# Nanobody design against a polymerase beta nucleotidyltransferase domain

The target was a polymerase beta nucleotidyltransferase domain-containing protein from Aquificales.

Target sequence: MRLYDFEKKALKRIFEDFDGEIYIFGSRLKNDKKGGDIDIILKPKKKLFLKDILKIQAKYFLLTDTNIDIIQYDENNPFIKEVMKNAKKLDLSSL

Starting nanobody, numbered sequentially: QVQLVESGGGLVQAGGSLRLSCAASGRTYRIYAMGWFRQAQGKEREFVATIRWRSGNTYYTNSVKGRFTISRDDATNTVYLQMNSLKPEDTAIYYCAASVYGSDDASGIYRGLLYWGQGTQVTVSS

Predicted starting complex, target first:
């Protein structure tokens, strides 16, 4: 998993009050890829509203000048189910 | 609401190529993923490929890796599937799908809304 220190700090800050599981997927899991947006799947204890997702994405942009791509887990969405097969759980305490 | 229109299916010999396209129209500003699924006669619909709209990240089922390439055109909200080295086992109806950012009705709970195209037949003869 490829994350720079400033990205790790930003992730800790934007998710500090988040209650649930956080998964990373996409290019940041590949050893031979460089850069690209961070792709996140959230499995919250309480379902999030669209405004919550947009606020988190906006805060990340303010901290890093880069975008973060966030979706909420939905077991009925086949795109999300497929990408979860290779997603990795993110442990904020170890960043 | 999003409408999806597939095209590009047809009959091709094994080893040949086809290019599928799927254009999205309507309320497309919140698309976060588009992709392709297929259903062979007598089988369940299976995932083929998807592309995350903003990042451009692609994902493929194992049986098509190295042979199929998914791509997109942001200006036209169109996704493509370039299918090379086609095999008879690739014969199926190919469905375009799109997932958009949205909220449930009155609840406002954020989730991906899912839309399907009508499908296009791909037949690969031996």
């Amino acid at each position: 998993m490829r994350l720079y220190d400033f990205e790790k700090k930003a992730l800790k800050r934007i998710f500090e009050d988040f209650d649930g599981e956080i998964y990373i997927f996409g290019s940041r899991l590949k050893n031979d890829k460089k850069g690209g947006d961070i792709d996140i799947i959230l499995k919250p204890k309480k379902k999030l509203f669209l405004k919550d997702i947009l606020k988190i994405q906006a805060k990340y942009f303010l901290l890093t000048d880069t975008n973060i791509d966030i979706i909420q887990y939905d077991e009925n969405n086949p795109f999300i189910k497929e990408v979860m097969k290779n997603a990795k759980k993110l442990d904020l305490s170890s960043l | 609401q999003v409408q999806l229109v597939e095209s590009g299916g047809g009959l091709v010999q094994a080893g040949g190529s086809l290019r599928l396209s799927c254009a999205a129209s309507g309320r497309t500003y919140r698309i976060y993923a588009m992709g392709w699924f297929r259903q062979a006669q007598g089988k369940e619909r299976e995932f083929v490929a998807t592309i995350r709209w903003r990042s451009g990240n692609t994902y493929y089922t194992n049986s098509v890796k190295g042979r199929f390439t998914i791509s997109r055109d942001d200006a036209t909200n169109t996704v493509y599937l370039q299918m090379n080295s086609l095999k008879p086992e690739d014969t199926a109806i190919y469905y375009c799908a799109a997932s958009v950012y949205g909220s449930d009705d009155a609840s406002g709970i954020y989730r991906g809304l899912l839309y399907w195209g009508q499908g296009t037949q791909v037949t690969v003869s031996s």

All structures and binding outcomes here are computed predictions, and none came from an experiment.

## The CDR loops

The first mutant was Y32->R + R52->S + Y110->M, one change in each CDR. The starting nanobody had no reliable placement on the target, so the old residues had no assignable partners. Following these changes, predicted binding was weaker. The mutant could not be placed reliably either, leaving no contacts to explain the loss, and the start remained the working design.

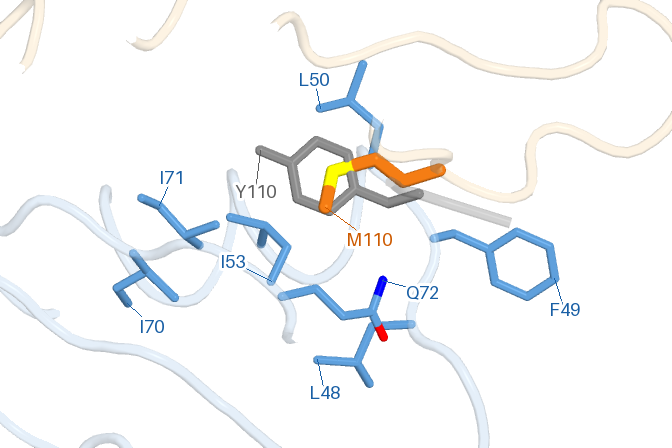
Y110->M near target L48, F49, L50 and I53, with the old side chain gray, the new one orange and target residues blue. These views use one predicted model apiece and draw its polar contacts as dashes; the description keeps to bonds found in a majority of the models.

Next came A97->P at the base of CDR3, and modelled binding worsened. The binding mode stayed uncertain. Proline removes a backbone NH and may have disturbed the strand leading into the loop.

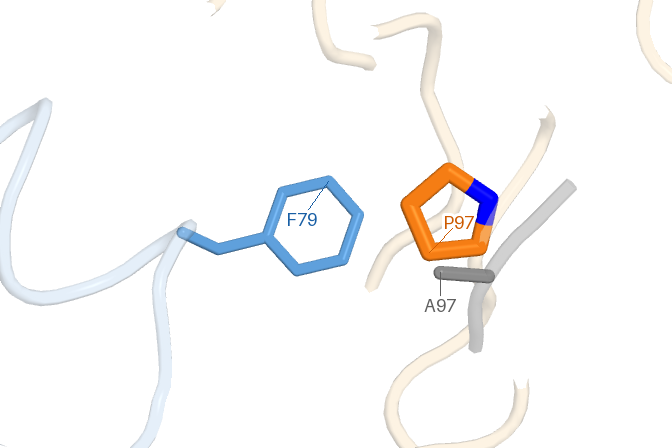
A97->P beside target F79.

M34->W + G35->L + S99->K enlarged two CDR1 residues and one in CDR3. Per the model, binding moved downward from the working design. Crowding was a possible cause, but there was no trustworthy complex in which to check it.

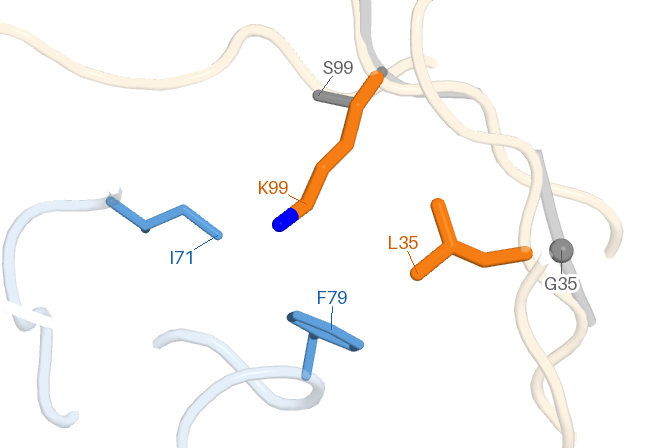
S99->K and G35->L near target I71 and F79, with the old binder laid onto the new pose.

Y32->W + I109->L enlarged a CDR1 ring and shifted the branch point of a CDR3 side chain. With this pair, predicted affinity rose sharply, and the mutant became the working design. The complex was now well defined: W32 lay against target F25, I71, F79, I80 and V83, while L109 met target K47 and F49. The broad indole probably suited that hydrophobic patch, although this mutant alone could not divide the credit.

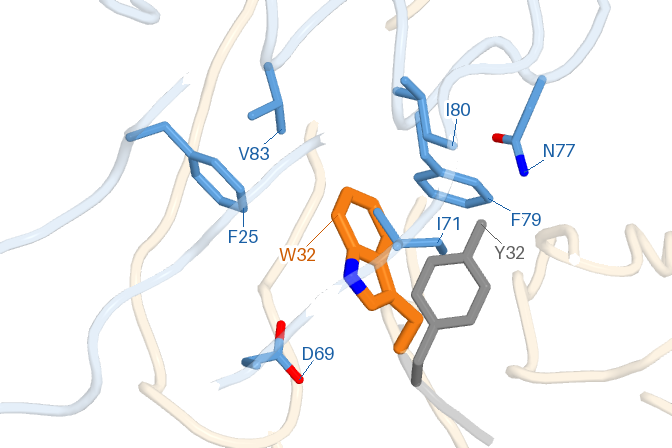
Y32->W among target F25, I71, F79, I80 and V83.

## Around target D69, I71 and F79

In S55->T + Y101->F + S107->G, the main contact residue was Y101, which had hydrogen-bonded to target D69 and rested on I71. Binder S55 had no consistent partner, and S107 only grazed target F49. Following the changes, the complex showed impaired binding in the prediction. F101 kept target I71 but lost the hydrogen bond. The missing hydroxyl was a plausible cause, and new salt bridges from binder R54 to target D39 and D69 apparently did not compensate.

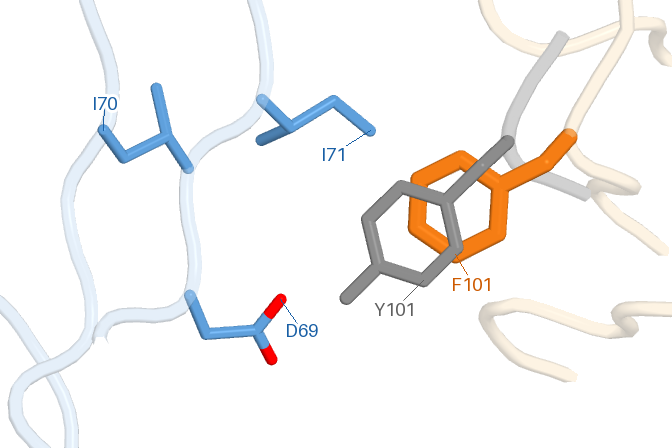
Y101->F beside target D69, I70 and I71.

G35->F + A98->G + Y110->D altered two residues that skimmed target F79 and one with extensive contacts. Y110 had packed against target F49, L50, I53 and I71, with backbone hydrogen bonds to L48 and Q72. Here the predicted consequence was much worse binding, and the nanobody no longer had a dependable position. A carboxylate facing hydrophobic residues could have been responsible, as could the bulk at binder position 35.

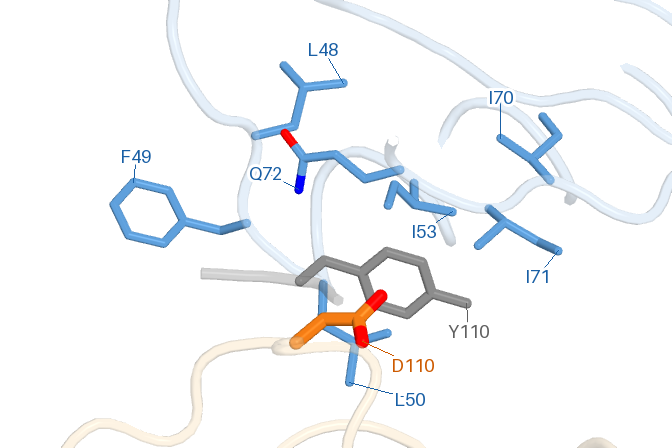
Y110->D near target F49, L50, I53 and I71.

A33->V + S107->A replaced an alanine resting on target F79 and the serine at the edge of target F49. Computed binding moved downward. V33 still met F79, but binder W32 lost target F25, binder Y59 lost target V83, and binder Y101 lost its hydrogen bond to target D69, which paired with binder R54. The larger valine may have nudged its neighbours out of position.

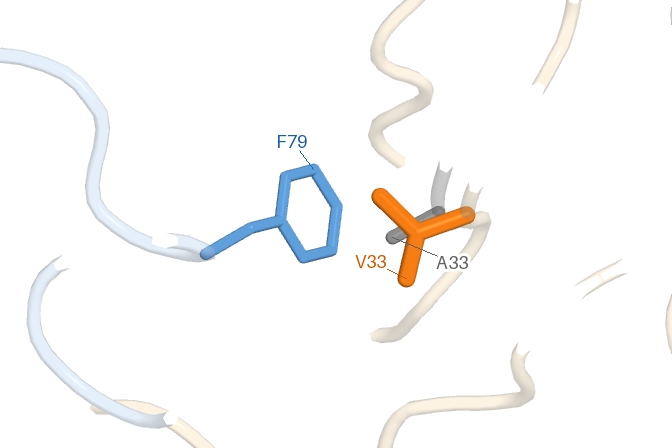
A33->V against target F79.

W32->A + M34->V + N57->K removed the indole from its hydrophobic patch. M34 had only brushed target F79, and N57 had done the same with target G26, S27 and D39. With these changes, expected affinity fell steeply, and no convincing complex remained. Losing the tryptophan's packing was the likeliest reason, though it was not tested alone here.

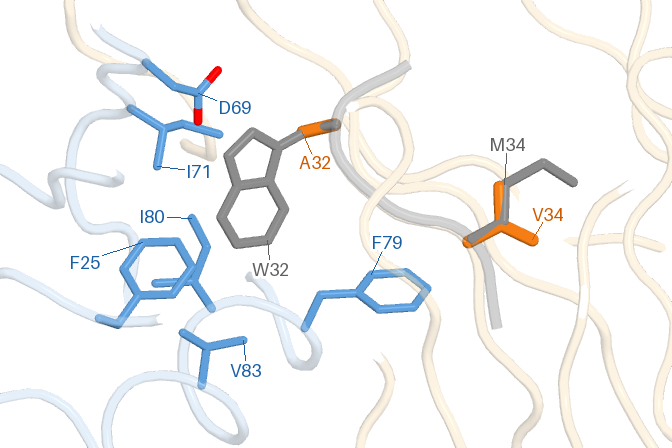
W32->A and M34->V near target F25, I71, F79 and V83, with the mutant laid onto the earlier pose.

G35->E put a charged side chain where glycine had made only marginal contact with target F79. Following this change, modelled binding was severely impaired. E35 hardly engaged F79 either. Binder W32 lost target F25 and I80, and binder A33 lost target F79, while binder R52, S55 and Y101 picked up target D69, D37 and L50, respectively. Glutamate probably fitted poorly here and unsettled the central packing.

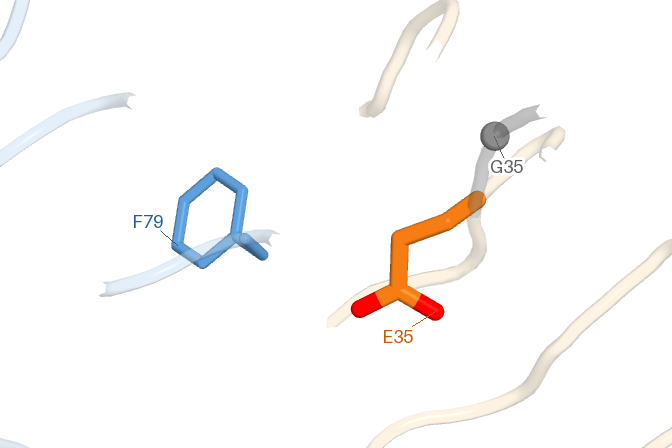
G35->E beside target F79.

## CDR3 and the target's K47 to I53 stretch

S107->D + L109->P + Y110->L changed the segment facing target F49. S107 had grazed that ring, L109 had covered it along with target K47, and Y110 had reached across it to target L50, I53 and I71. The computed result was far worse binding. D107 stayed peripheral, P109 kept only K47, and L110 lost I71 while retaining its other packing and backbone hydrogen bonds. Reduced hydrophobic coverage or strain from proline could have explained the drop.

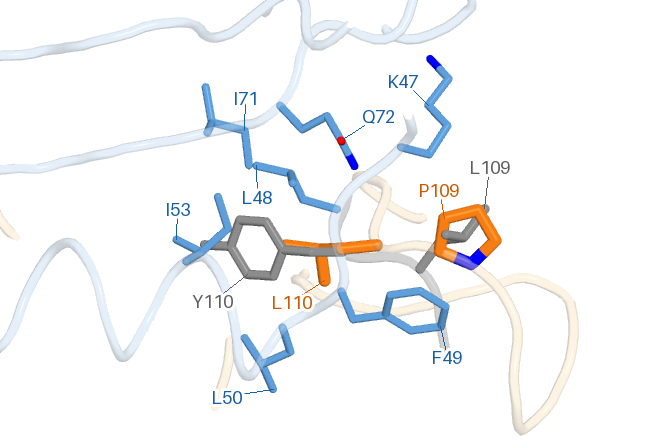
Y110->L and L109->P near target K47, F49, L50, I53 and I71.

## The loop bases facing target P78 and F79

A97->V enlarged an alanine that already sat against target F79. Per the model, binding moved far below the working design. V97 kept that contact and binder F47 gained one with the same ring, but binder L114 lost it and binder W116 lost target P78. Together with the earlier proline, this suggested that alanine's compact shape let the surrounding residues settle properly.

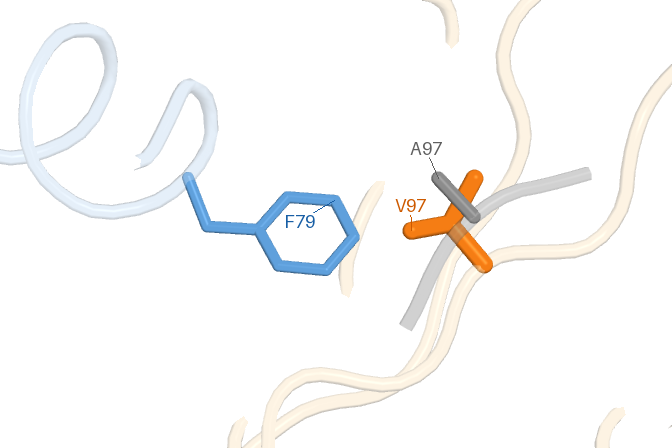
A97->V against target F79.

G35->W swapped the glycine skimming target F79 for the largest side chain. With it, predicted affinity fell heavily, and the nanobody could no longer be placed with confidence. Since both an acid and an aromatic had now hurt on their own, lack of room was the simplest inference.

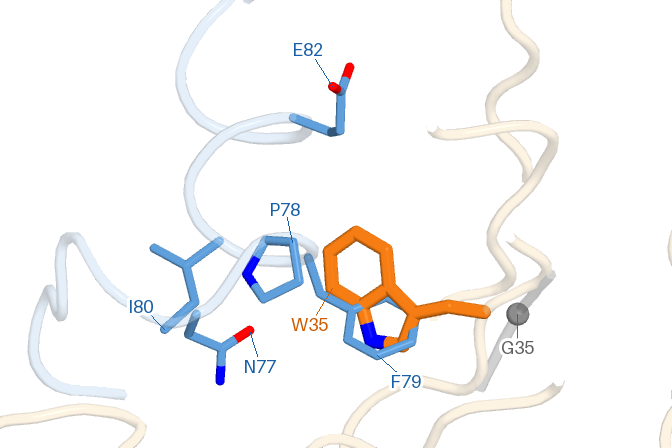
G35->W near target N77, P78 and F79, with the mutant laid onto the earlier pose.

A98->E + G112->P + L114->I lay entirely in CDR3. A98 had lightly touched target F79, G112 had made a backbone hydrogen bond to target N77, and L114 had rested on target P78 and F79. Following these changes, predicted binding improved, and all three entered the working design. P112 packed against target I71, D74 and I80. E98 and I114 kept their predecessors' contacts, while binder Y101 lost target I71. Proline may have added surface and stiffened the loop, but its contribution was not isolated.

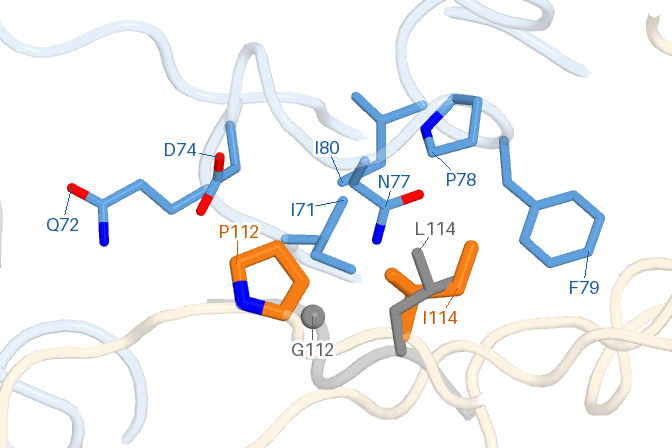
L114->I and G112->P near target I71, D74, P78, F79 and I80.

## CDR2 and target V83

T50->M replaced a short, polar residue that touched target F79. The modelled consequence was better binding, and M50 was carried forward. Methionine reached both F79 and V83 on the target, and binder F47 also came onto F79. A longer, flexible, nonpolar chain probably filled this hydrophobic space more completely.

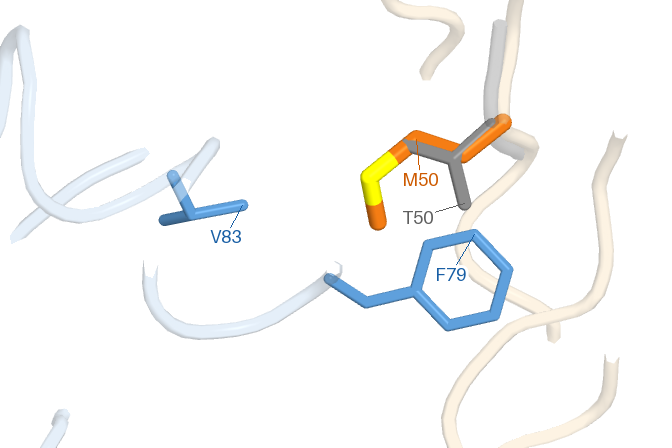
T50->M beside target F79 and V83.

M50->T + G108->A took that methionine off target F79 and V83 and added a methyl group to a glycine bordering target F49. Computed binding moved downward. T50 reached only F79, and A108 had no lasting partner. Binder A33 also lost target F79, and a backbone hydrogen bond between binder P112 and target N77 disappeared. This agreed with methionine's longer reach being useful, though A108 may have shared the blame.

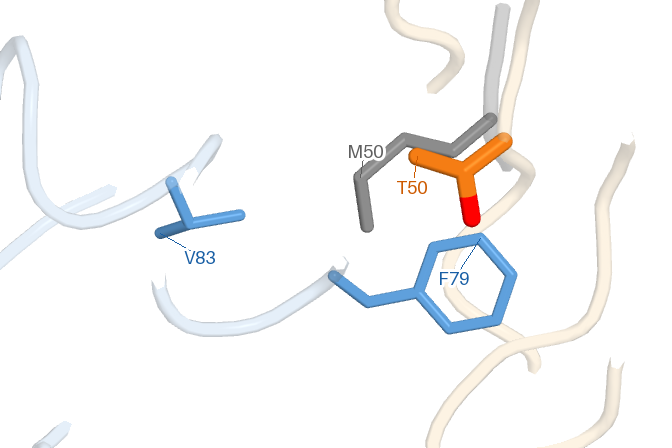
M50->T beside target F79 and V83.

G35->L + Y59->I changed the glycine near target F79 and a tyrosine lying against target V83. With the pair, expected affinity fell a long way. L35 did pack against F79, but binder F47 and A97 lost that ring, binder W32 lost target I80, and I59 scarcely reached V83. Binder R54 gained a salt bridge to target D69. Leucine seemed to gain its contact at its neighbours' expense, consistent with crowding at position 35, and the shorter I59 may have added to the cost.

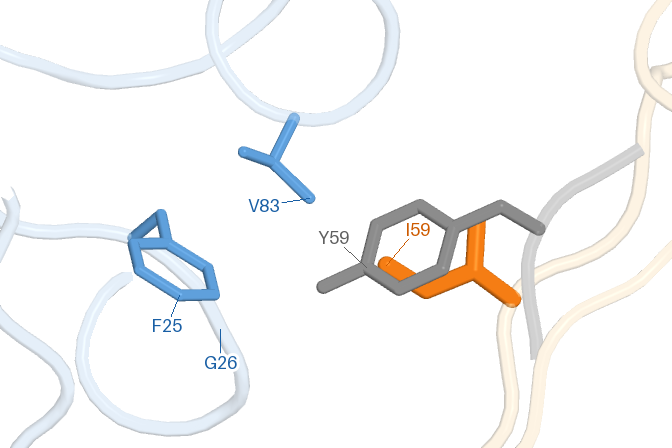
Y59->I near target F25, G26 and V83.

## The hydrophobic patch and its D74 edge

W32->Y restored the original residue in place of the indole, which by then touched target F25, I71, F79 and I80. Following the reversal, predicted binding was weaker. Y32 held only I71, and binder F47 lost target F79, although binder M50 gained target E82. This single change supported a role for tryptophan itself, most likely because the smaller ring could not span the patch.

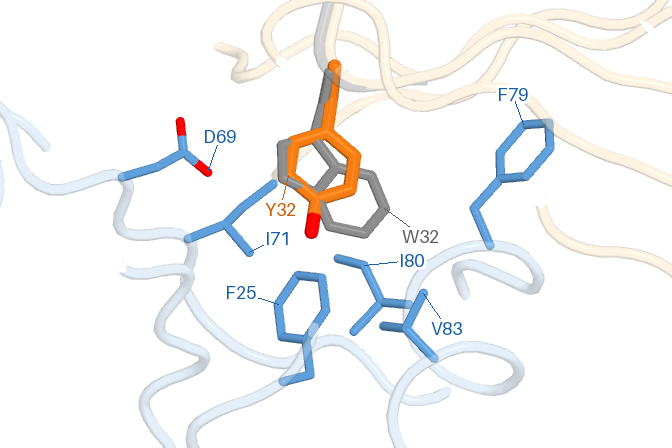
W32->Y among target F25, I71, F79 and I80.

R111->K + L113->F altered two CDR3 residues in glancing contact with target D74 and N77, respectively. In the prediction, binding worsened greatly. F113 reached target F79 and the nanobody shifted, separating binder W32, A33 and M50 from target I80, F79 and V83, respectively. Binder R54 again gained a salt bridge to target D69. The added ring may have competed for a surface that was already well covered.

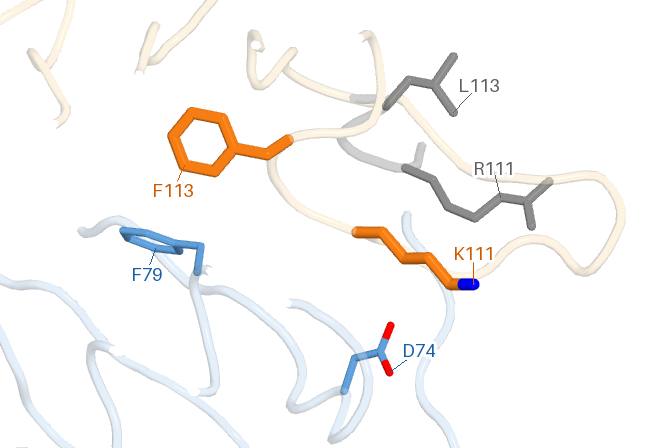
L113->F and R111->K near target D74 and F79, with the old binder laid onto the new pose.

## What this target wants from a binder

The best design overall carried Y32->W + T50->M + A98->E + I109->L + G112->P + L114->I. It was predicted to bind far better than the start, with a confidently modelled interface.

Its sequence: QVQLVESGGGLVQAGGSLRLSCAASGRTYRIWAMGWFRQAQGKEREFVAMIRWRSGNTYYTNSVKGRFTISRDDATNTVYLQMNSLKPEDTAIYYCAESVYGSDDASGLYRPLIYWGQGTQVTVSS

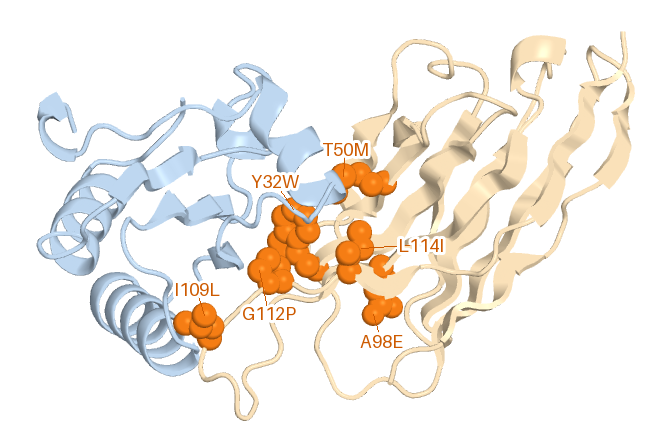
The whole final complex, with the target pale blue, the binder pale orange and side chains that differ from the start as orange spheres.

The predictions favored a close hydrophobic fit around target F79 and its neighbours. The best-supported gains were a broad tryptophan at binder position 32 and a long, nonpolar methionine at 50. Binder A33, F37, F47, A97 and I114 also surrounded F79, with W116 on target P78 and Y59 on target V83. In CDR3, the favored design laid L109 and aromatic Y110 along the target's K47 to I53 stretch, and P112 against target I71 and I80. E98, L109, P112 and I114 were supported only as parts of combinations.

Polar contacts bordered this core. Binder R52 formed salt bridges with target D39 and D69, and binder R54 with target D37, while binder Y101 and S99 hydrogen-bonded to target D69 and N77, respectively.

The predictions also favored keeping binder G35, A33 and A97 small. They went against mutants that shrank W32, replaced Y110, removed the Y101 hydroxyl or put a ring at position 113, although the last three were seen only alongside other changes. Extra salt bridges did not rescue predicted binding in any mutant whose hydrophobic packing had been disturbed.